# Side-chain changes in a nanobody against a CENP-V/GFA domain protein

A site built largely from β-strands and their adjoining loops poses a mixed chemical problem. Small nonpolar side chains lie among hydroxyl groups, charges and exposed backbone, and a binder must cover the nonpolar surface while replacing the hydrogen bonds that polar groups make with water. The target here, a CENP-V/GFA domain-containing protein, presented such a site to a nanobody (VHH). None of these binders was made or assayed, and all structures and binding effects are predictions.

Target sequence: MDFSGRCACGAIRYTIAAAPIRGFQCQCSDCQRDTGSGHSSVFVFARNAVSVTGEVREIARTADSGAVKRKGFCPNCGSPIYNQPDEKPDYIGIYVGTLDDASTFKPSVVLFCSRGYDWDRLDPDIRKLPKWYSGPE

Starting nanobody: EVQLVESGGGLVQPGGSLTLSCAASGSTSSIGAMAWYRQAPGKKRELVAGIFLNGITNYMDSVKGRFTISRDNAKNSVYLQMNSLRAEDTAVYYCAANNQLRISLHYWGQGTLVTVSS

Folding the sequences together gives this model.
Amino acid sequence: MDFSGRCACGAIRYTIAAAPIRGFQCQCSDCQRDTGSGHSSVFVFARNAVSVTGEVREIARTADSGAVKRKGFCPNCGSPIYNQPDEKPDYIGIYVGTLDDASTFKPSVVLFCSRGYDWDRLDPDIRKLPKWYSGPE
Amino acid sequence: EVQLVESGGGLVQPGGSLTLSCAASGSTSSIGAMAWYRQAPGKKRELVAGIFLNGITNYMDSVKGRFTISRDNAKNSVYLQMNSLRAEDTAVYYCAANNQLRISLHYWGQGTLVTVSS
């Protein structure tokens, strides 16, 4: 299954030549601020399956754990495109709102559900975790 | 370390054609997507055309149907065929590539001037 996507203004475009490894939603504070929403919605892909054109800009943030997380965005329109932890360089998270067609997105888990707001009503049938993954998933 | 060298710029009349060429050297196995950008005086640099590793292309709207990007992986080269040139296409054109593993890391050529003028 191949995917493609872009930022709002079209200056950043990408193709993905693989199926997603997983899909999740995350209600942590960083994801809320990164998206301006109650949560992020993310497909995870193998990094080597993703190809990008355009001058994406990255901001690196150090998490409370000390891990560095790189967030890629379009500097012209601000669309967040991807999220990539330095400790997992073989993987990249794509914000599904930038896909040309996100209709197949079905998240397997909602992370940091303890930080979610009542107005952000997610599918009740999706597994909820109070924090990040704590084992094989 | 990737170096990109452009050629093919010049002066051309409206309606004319030019082919830009860009050769990559150095650590070329690290190259991901390749692209042509342009920057006119007083304007922001903009992506004109891109070509992904799998050969899929994208174009800015104003050049669709007039410009064609292509890639020769054996020569580590990218080309931009520009047809039906207009005064608005006048700009310095830059060849660019990103790193396959770190997509925000870009390699840039020095640029080649294209002037469309009668």

Residues are numbered sequentially along each chain, without an antibody numbering scheme. At each step, a script applied one or two mutations to the running best, and the variant was compared with that design.

## The CDR2 face and the CDR3 rim

Step 1 made F52->Q + N54->Q in CDR2. Binder F52 lay across two target strands, touching R13, Y14 and T15 on one and S51, V52 and T53 on the other, while binder N54 only grazed T15. Predicted affinity fell sharply. The variant could not be placed reliably on the target. Replacing a broad ring with a flexible amide may have cost packing, but the two mutations were not separated.

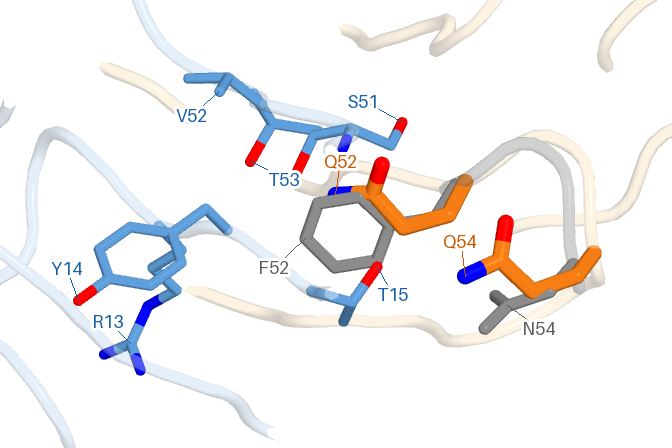
F52->Q + N54->Q laid onto the earlier pose, with old side chains in gray, new ones in orange, and target R13, Y14, T15, S51, V52 and T53 in blue. In every panel, a dashed line is a polar contact in that particular model; the description keeps to bonds found in a majority of the models.

Step 2 introduced S104->R in CDR3, where the serine rested against target V56 and E58. The mutation was computed to be strongly unfavorable. No dependable binding pose emerged, so the cause is uncertain, although a long side chain may be hard to fit where serine sat.

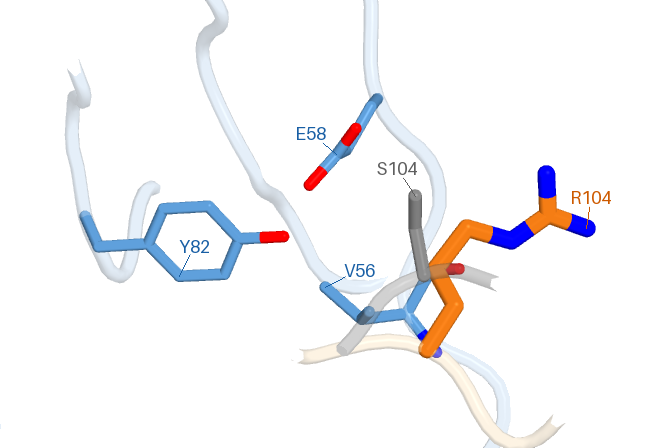
S104->R with target V56, E58 and Y82.

Step 3 combined L101->D + H106->I. Binder L101 used its backbone to hydrogen-bond to target R47, and binder H106 packed against target E55 while bonding to the backbone of G54. The predicted effect was positive, and both mutations entered the running best.

D101 kept the backbone bond, and I106 kept the E55 contact without the bond to G54. Nearby, binder N98 moved its hydrogen bond from the backbone of target V52 to that of G54, and binder I103 gained contact with target V56. A negative charge near R47, or better packing along E55, could explain the gain, but neither mutation can be credited alone.

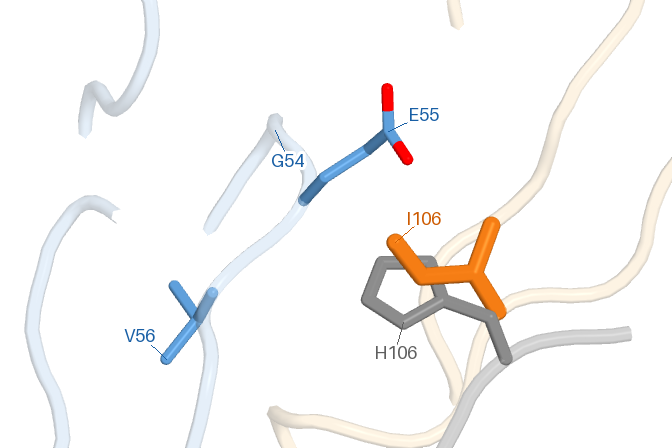
H106->I beside target G54, E55 and V56.

## Around the target's V50–T53 strand

In step 4, Q100->W replaced a CDR3 glutamine that bonded to target R47 through its backbone and to the backbone of target V50 through its side chain. This was predicted to be very harmful, and the complex could no longer be modelled with confidence. A rigid indole probably could not reproduce the amide's hydrogen-bond geometry.

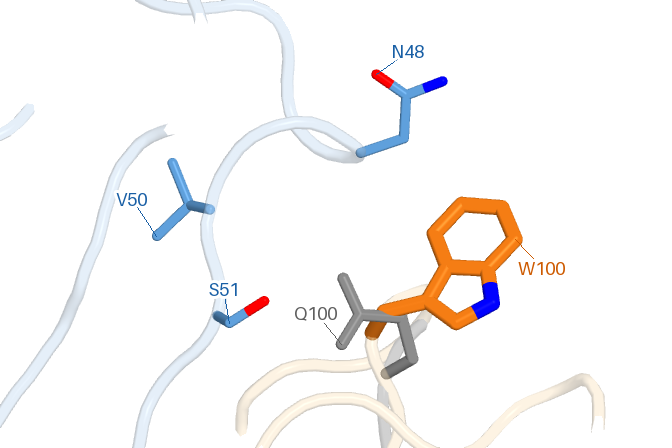
Q100->W near target N48, V50 and S51.

Step 5 tested F52->M, changing only the binder ring that spanned the two target strands. Predicted affinity fell. Methionine still touched target T15, S51, V52 and T53 but missed R13 and Y14. Binder N98 switched its bond back from target G54 to V52, and binder I103 lost contact with target R47 and V56. A flexible chain may have seated the nanobody less well than the flat ring, with effects reaching CDR3.

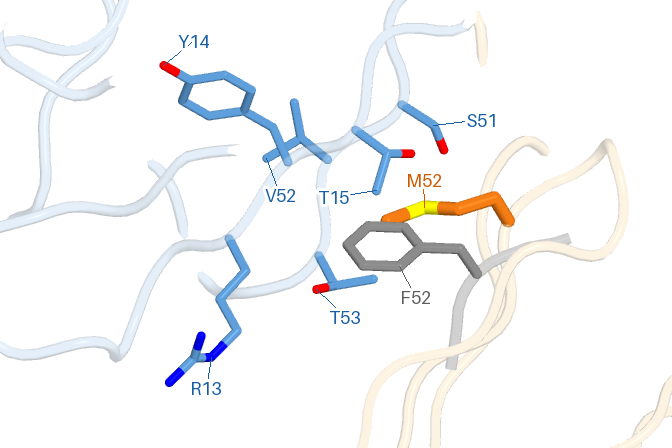
F52->M against target R13, Y14, T15, S51, V52 and T53.

Step 6 paired A33->Y + I106->Q. Binder A33, in CDR1, touched target T53, and binder I106 lay against target E55. The predicted effect was strongly negative, with no trustworthy pose to inspect. Tyrosine may have crowded the strand, or glutamine may have weakened the packing on E55.

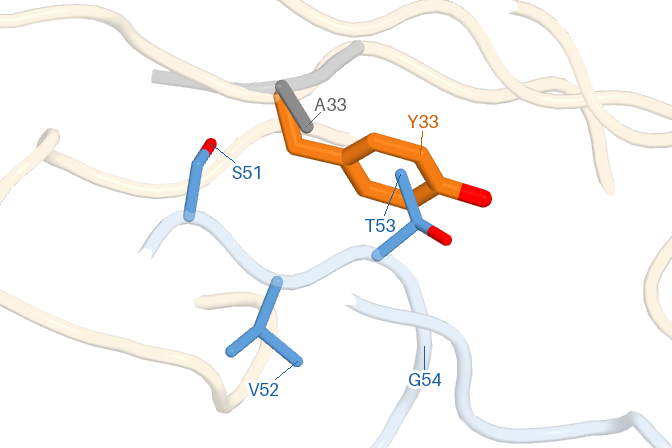
A33->Y laid onto the earlier pose, with target S51, V52, T53 and G54.

Step 7 made I56->N at a CDR2 position that leaned on target T15. The mutation was predicted to be harmless but brought no gain, so it was not kept. Asparagine made only glancing contact with T15, suggesting that the isoleucine's packing had contributed little.

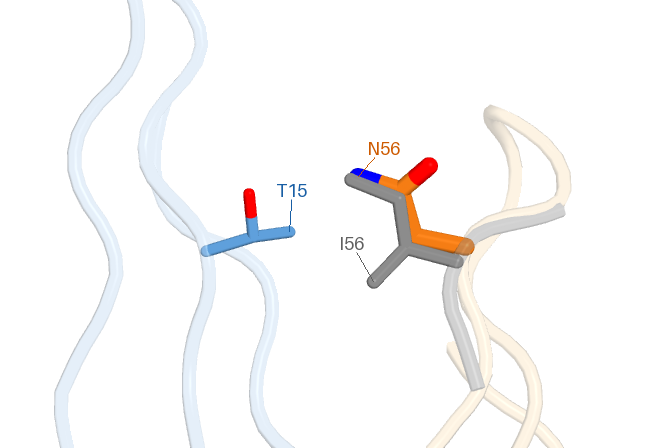
I56->N next to target T15.

## CDR3 and the surface from target R47 to Y82

Step 8 introduced G32->I + D101->P. Binder G32, in CDR1, just reached target S51, and binder D101 made the backbone hydrogen bond to target R47. The pair was computed to be unfavorable. I32 merely brushed target R47, V50, S51 and V52, P101 kept only a faint contact with R47, and binder S104 lost its packing against target E58. Proline lacks a backbone NH and restricts loop shape, which could account for the missing bond, although I32 may share the blame.

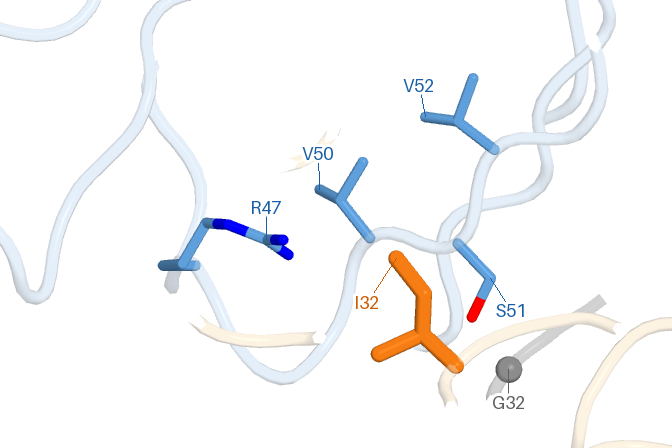
G32->I with target R47, V50, S51 and V52.

In step 9, I103->P altered the CDR3 residue nestled among target R47, V52, V56 and Y82. Predicted affinity dropped steeply, and no bound arrangement was reliable. Proline probably removed useful nonpolar bulk from this patch and may also have bent the loop.

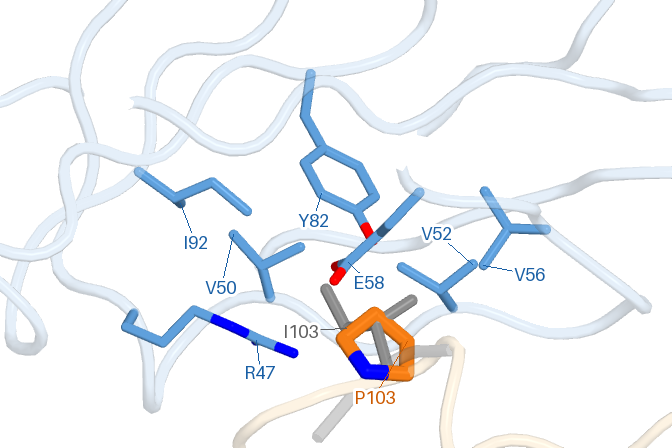
I103->P among target R47, V50, V52, V56, E58, Y82 and I92.

Step 10 applied Q100->D to the binder glutamine that bonded with target R47 and V50. The predicted effect was large and negative. The model gave no credible contacts, but aspartate is shorter than glutamine and its charged side chain cannot donate a hydrogen bond, which would make it a poor partner for a backbone carbonyl.

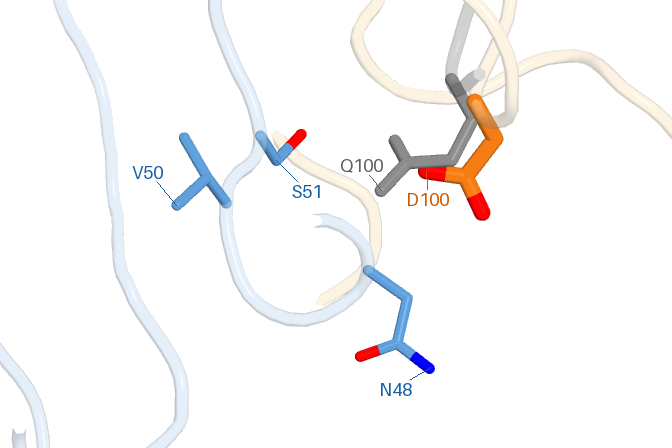
Q100->D laid onto the earlier pose, with target N48, V50 and S51.

Step 11 made I103->L, exchanging the side chain that touched target R47, V52, V56 and Y82 for its isomer. Predicted affinity rose, and this variant became the running best. Leucine retained R47, V52 and Y82, while the V56 contact passed to binder S104. Since size and hydrophobicity hardly changed, moving the branch one carbon farther from the backbone probably improved the fit.

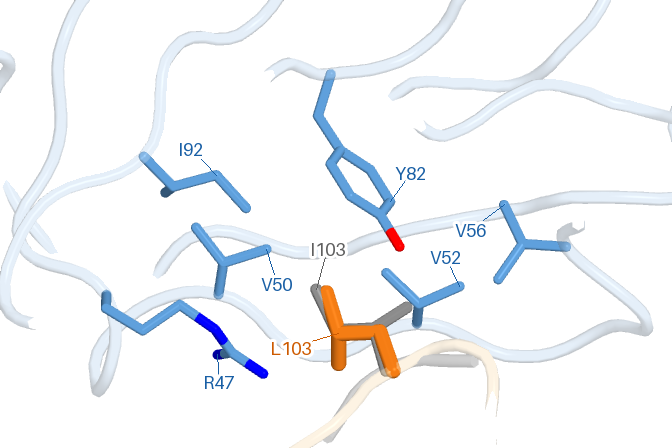
I103->L among target R47, V50, V52, V56, Y82 and I92.

Step 12 repeated S104->R on this new background, with the serine again lying against target V56 and E58. The mutation was predicted to be harmful, though less severely than in step 2. This time a pose was obtained, in which arginine kept both contacts and formed a salt bridge with E58. The contacts therefore did not explain the loss. The cost of ordering and partly dehydrating a long, charged side chain may have exceeded the value of the ion pair.

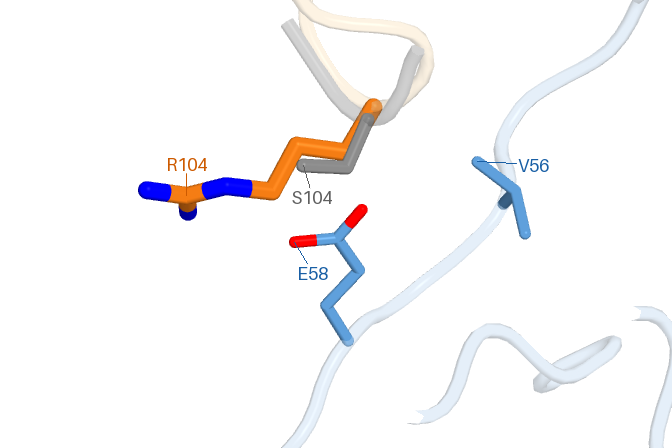
S104->R beside target V56 and E58.

## The two-strand surface and the adjoining target backbone

Step 13 tested F52->Y, adding a hydroxyl to the binder ring that covered target R13–T15 and S51–T53. The change was computed to be highly unfavorable and left the pose unresolved. The hydroxyl may have pointed into a spot that offered it neither room nor a hydrogen-bond partner.

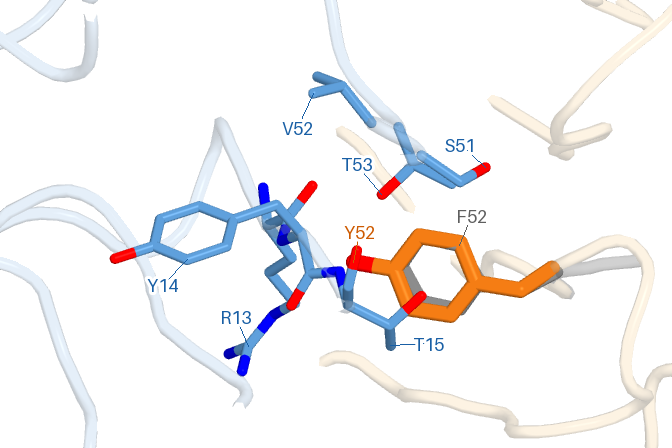
F52->Y laid onto the earlier pose, with target R13, Y14, T15, S51, V52 and T53.

In step 14, Q100->Y put a phenol in place of the binder amide that bonded to the backbone of target V50, at a residue whose own backbone bonded to R47. Predicted affinity fell a long way, and the nanobody had no well-defined placement. As with tryptophan, being able to donate a hydrogen bond was apparently insufficient without glutamine's slender shape.

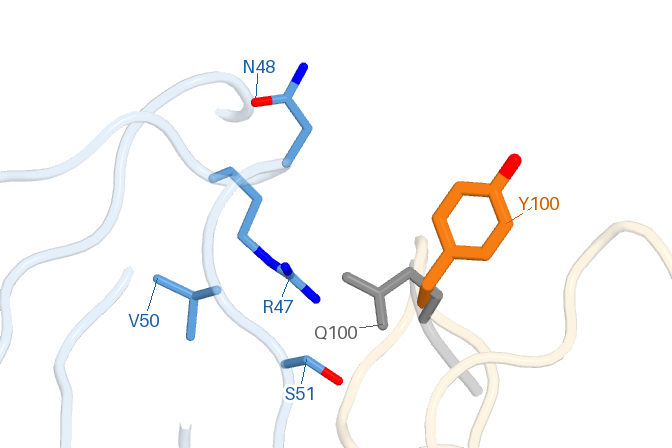
Q100->Y laid onto the earlier pose, with target R47, N48, V50 and S51.

Step 15 combined F52->V + Q100->E, changing both the binder's strand-spanning ring and its link to target R47 and V50. The pair was predicted to be severely harmful. No reliable complex was obtained. Valine has less reach than phenylalanine, and glutamate keeps glutamine's length but lacks its donor group, so either or both could have been responsible.

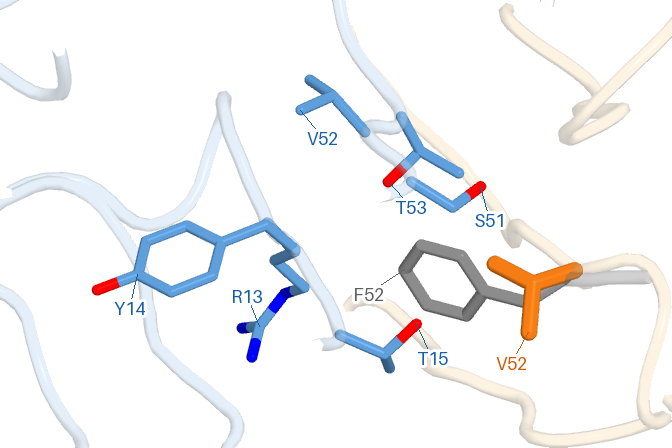
F52->V laid onto the earlier pose, with target R13, Y14, T15, S51, V52 and T53.

Step 16 made F52->T + N58->W in CDR2, where F52 covered both target strands and N58 touched target R13. Predicted affinity was essentially unchanged, and the running best was retained. Threonine reached only target T15 and S51, and tryptophan lay against R13. Binder A33 and I56 lost their respective contacts with target T53 and T15. An indole against arginine may have offset the smaller footprint at position 52, but N58->W was not tested alone.

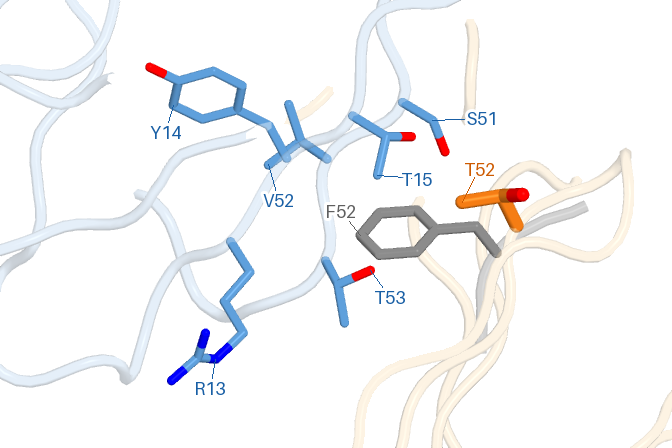
F52->T against target R13, Y14, T15, S51, V52 and T53.

Step 17 introduced N98->H in CDR3. The asparagine had touched target T53 and hydrogen-bonded to the backbone of G54. The mutation was computed to be favorable and was carried into the running best. Histidine bonded to the backbone of target V52 and packed along V52, T53 and G54.

Binder Y37 also gained contact with target G54, and binder Q100 added a bond to the backbone of target N48. Meanwhile, binder A33 parted from target T53, and binder F52 from target R13. The imidazole probably helped by covering more of the target while still satisfying a backbone group.

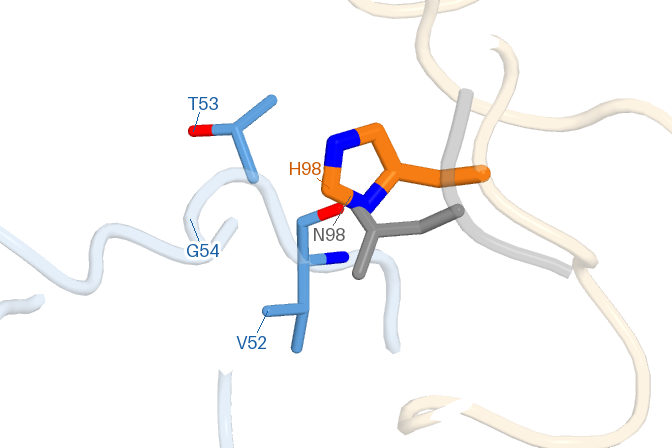
N98->H alongside target V52, T53 and G54.

Step 18 paired F52->W + N58->H. Binder F52 now touched target Y14, T15 and S51–T53, while binder N58 rested on target R13 and hydrogen-bonded to T53. The predicted effect was about neutral, and neither mutation was kept. Tryptophan covered target R13–T15 and S51 but left V52 and T53. Histidine packed against R13 and T53 and preserved the hydrogen bond, while binder I56 lost target T15. Gains and losses may have cancelled, and the tolerance of tryptophan in this pair suggested that size alone did not explain the tyrosine result in step 13.

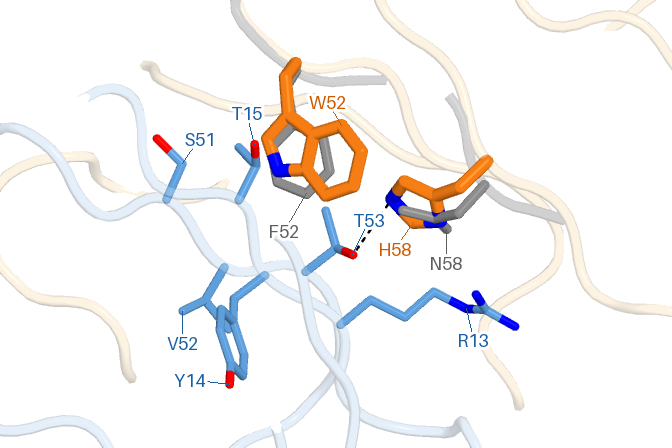
F52->W + N58->H with target R13, Y14, T15, S51, V52 and T53.

## The interface as a whole

The best design was the one from step 17, carrying N98->H + L101->D + I103->L + H106->I, all in CDR3. Its predicted binding was far better than that of the starting nanobody, and its interface was modelled with moderate confidence.

Final nanobody: EVQLVESGGGLVQPGGSLTLSCAASGSTSSIGAMAWYRQAPGKKRELVAGIFLNGITNYMDSVKGRFTISRDNAKNSVYLQMNSLRAEDTAVYYCAAHNQDRLSLIYWGQGTLVTVSS

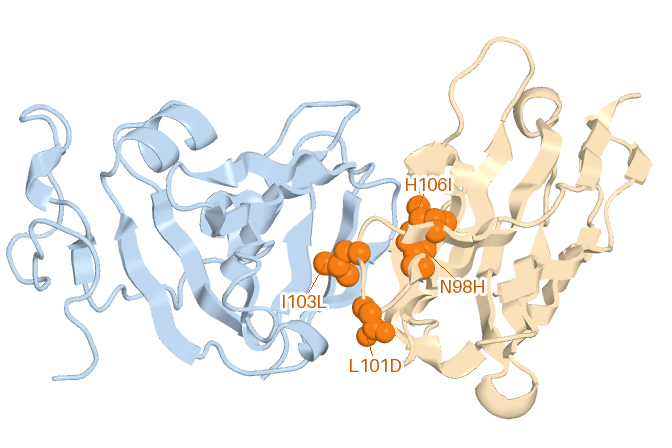
The final complex, with the target in pale blue, the binder in pale orange and the side chains that differ from the start as orange spheres.

The predictions favored a binder that followed the target from R47 to E58, combining hydrogen bonds to its backbone with closely fitted packing. Binder position 100 called for glutamine, which in the final model bonded to target S51 and to the backbones of N48 and V50. Histidine was preferred to asparagine at 98, and leucine to isoleucine at 103, against target R47, V52 and Y82. Binder D101 and I106 were favored as a pair. Phenylalanine at 52 bridged the two strands, and its replacements broke even only when position 58 also changed.

Binder position 56 accepted a polar side chain with little predicted effect. Framework residues Y37, R45 and W108 surrounded target E55, with R45 forming a salt bridge, but they were never varied. Neither was binder R102, which sat near the like charge of target R70.

The predictions argued against aromatic residues or aspartate at binder position 100, methionine or tyrosine alone at 52, and proline at 103 and possibly 101. At 104 they favored the small serine over arginine, even when arginine made a salt bridge.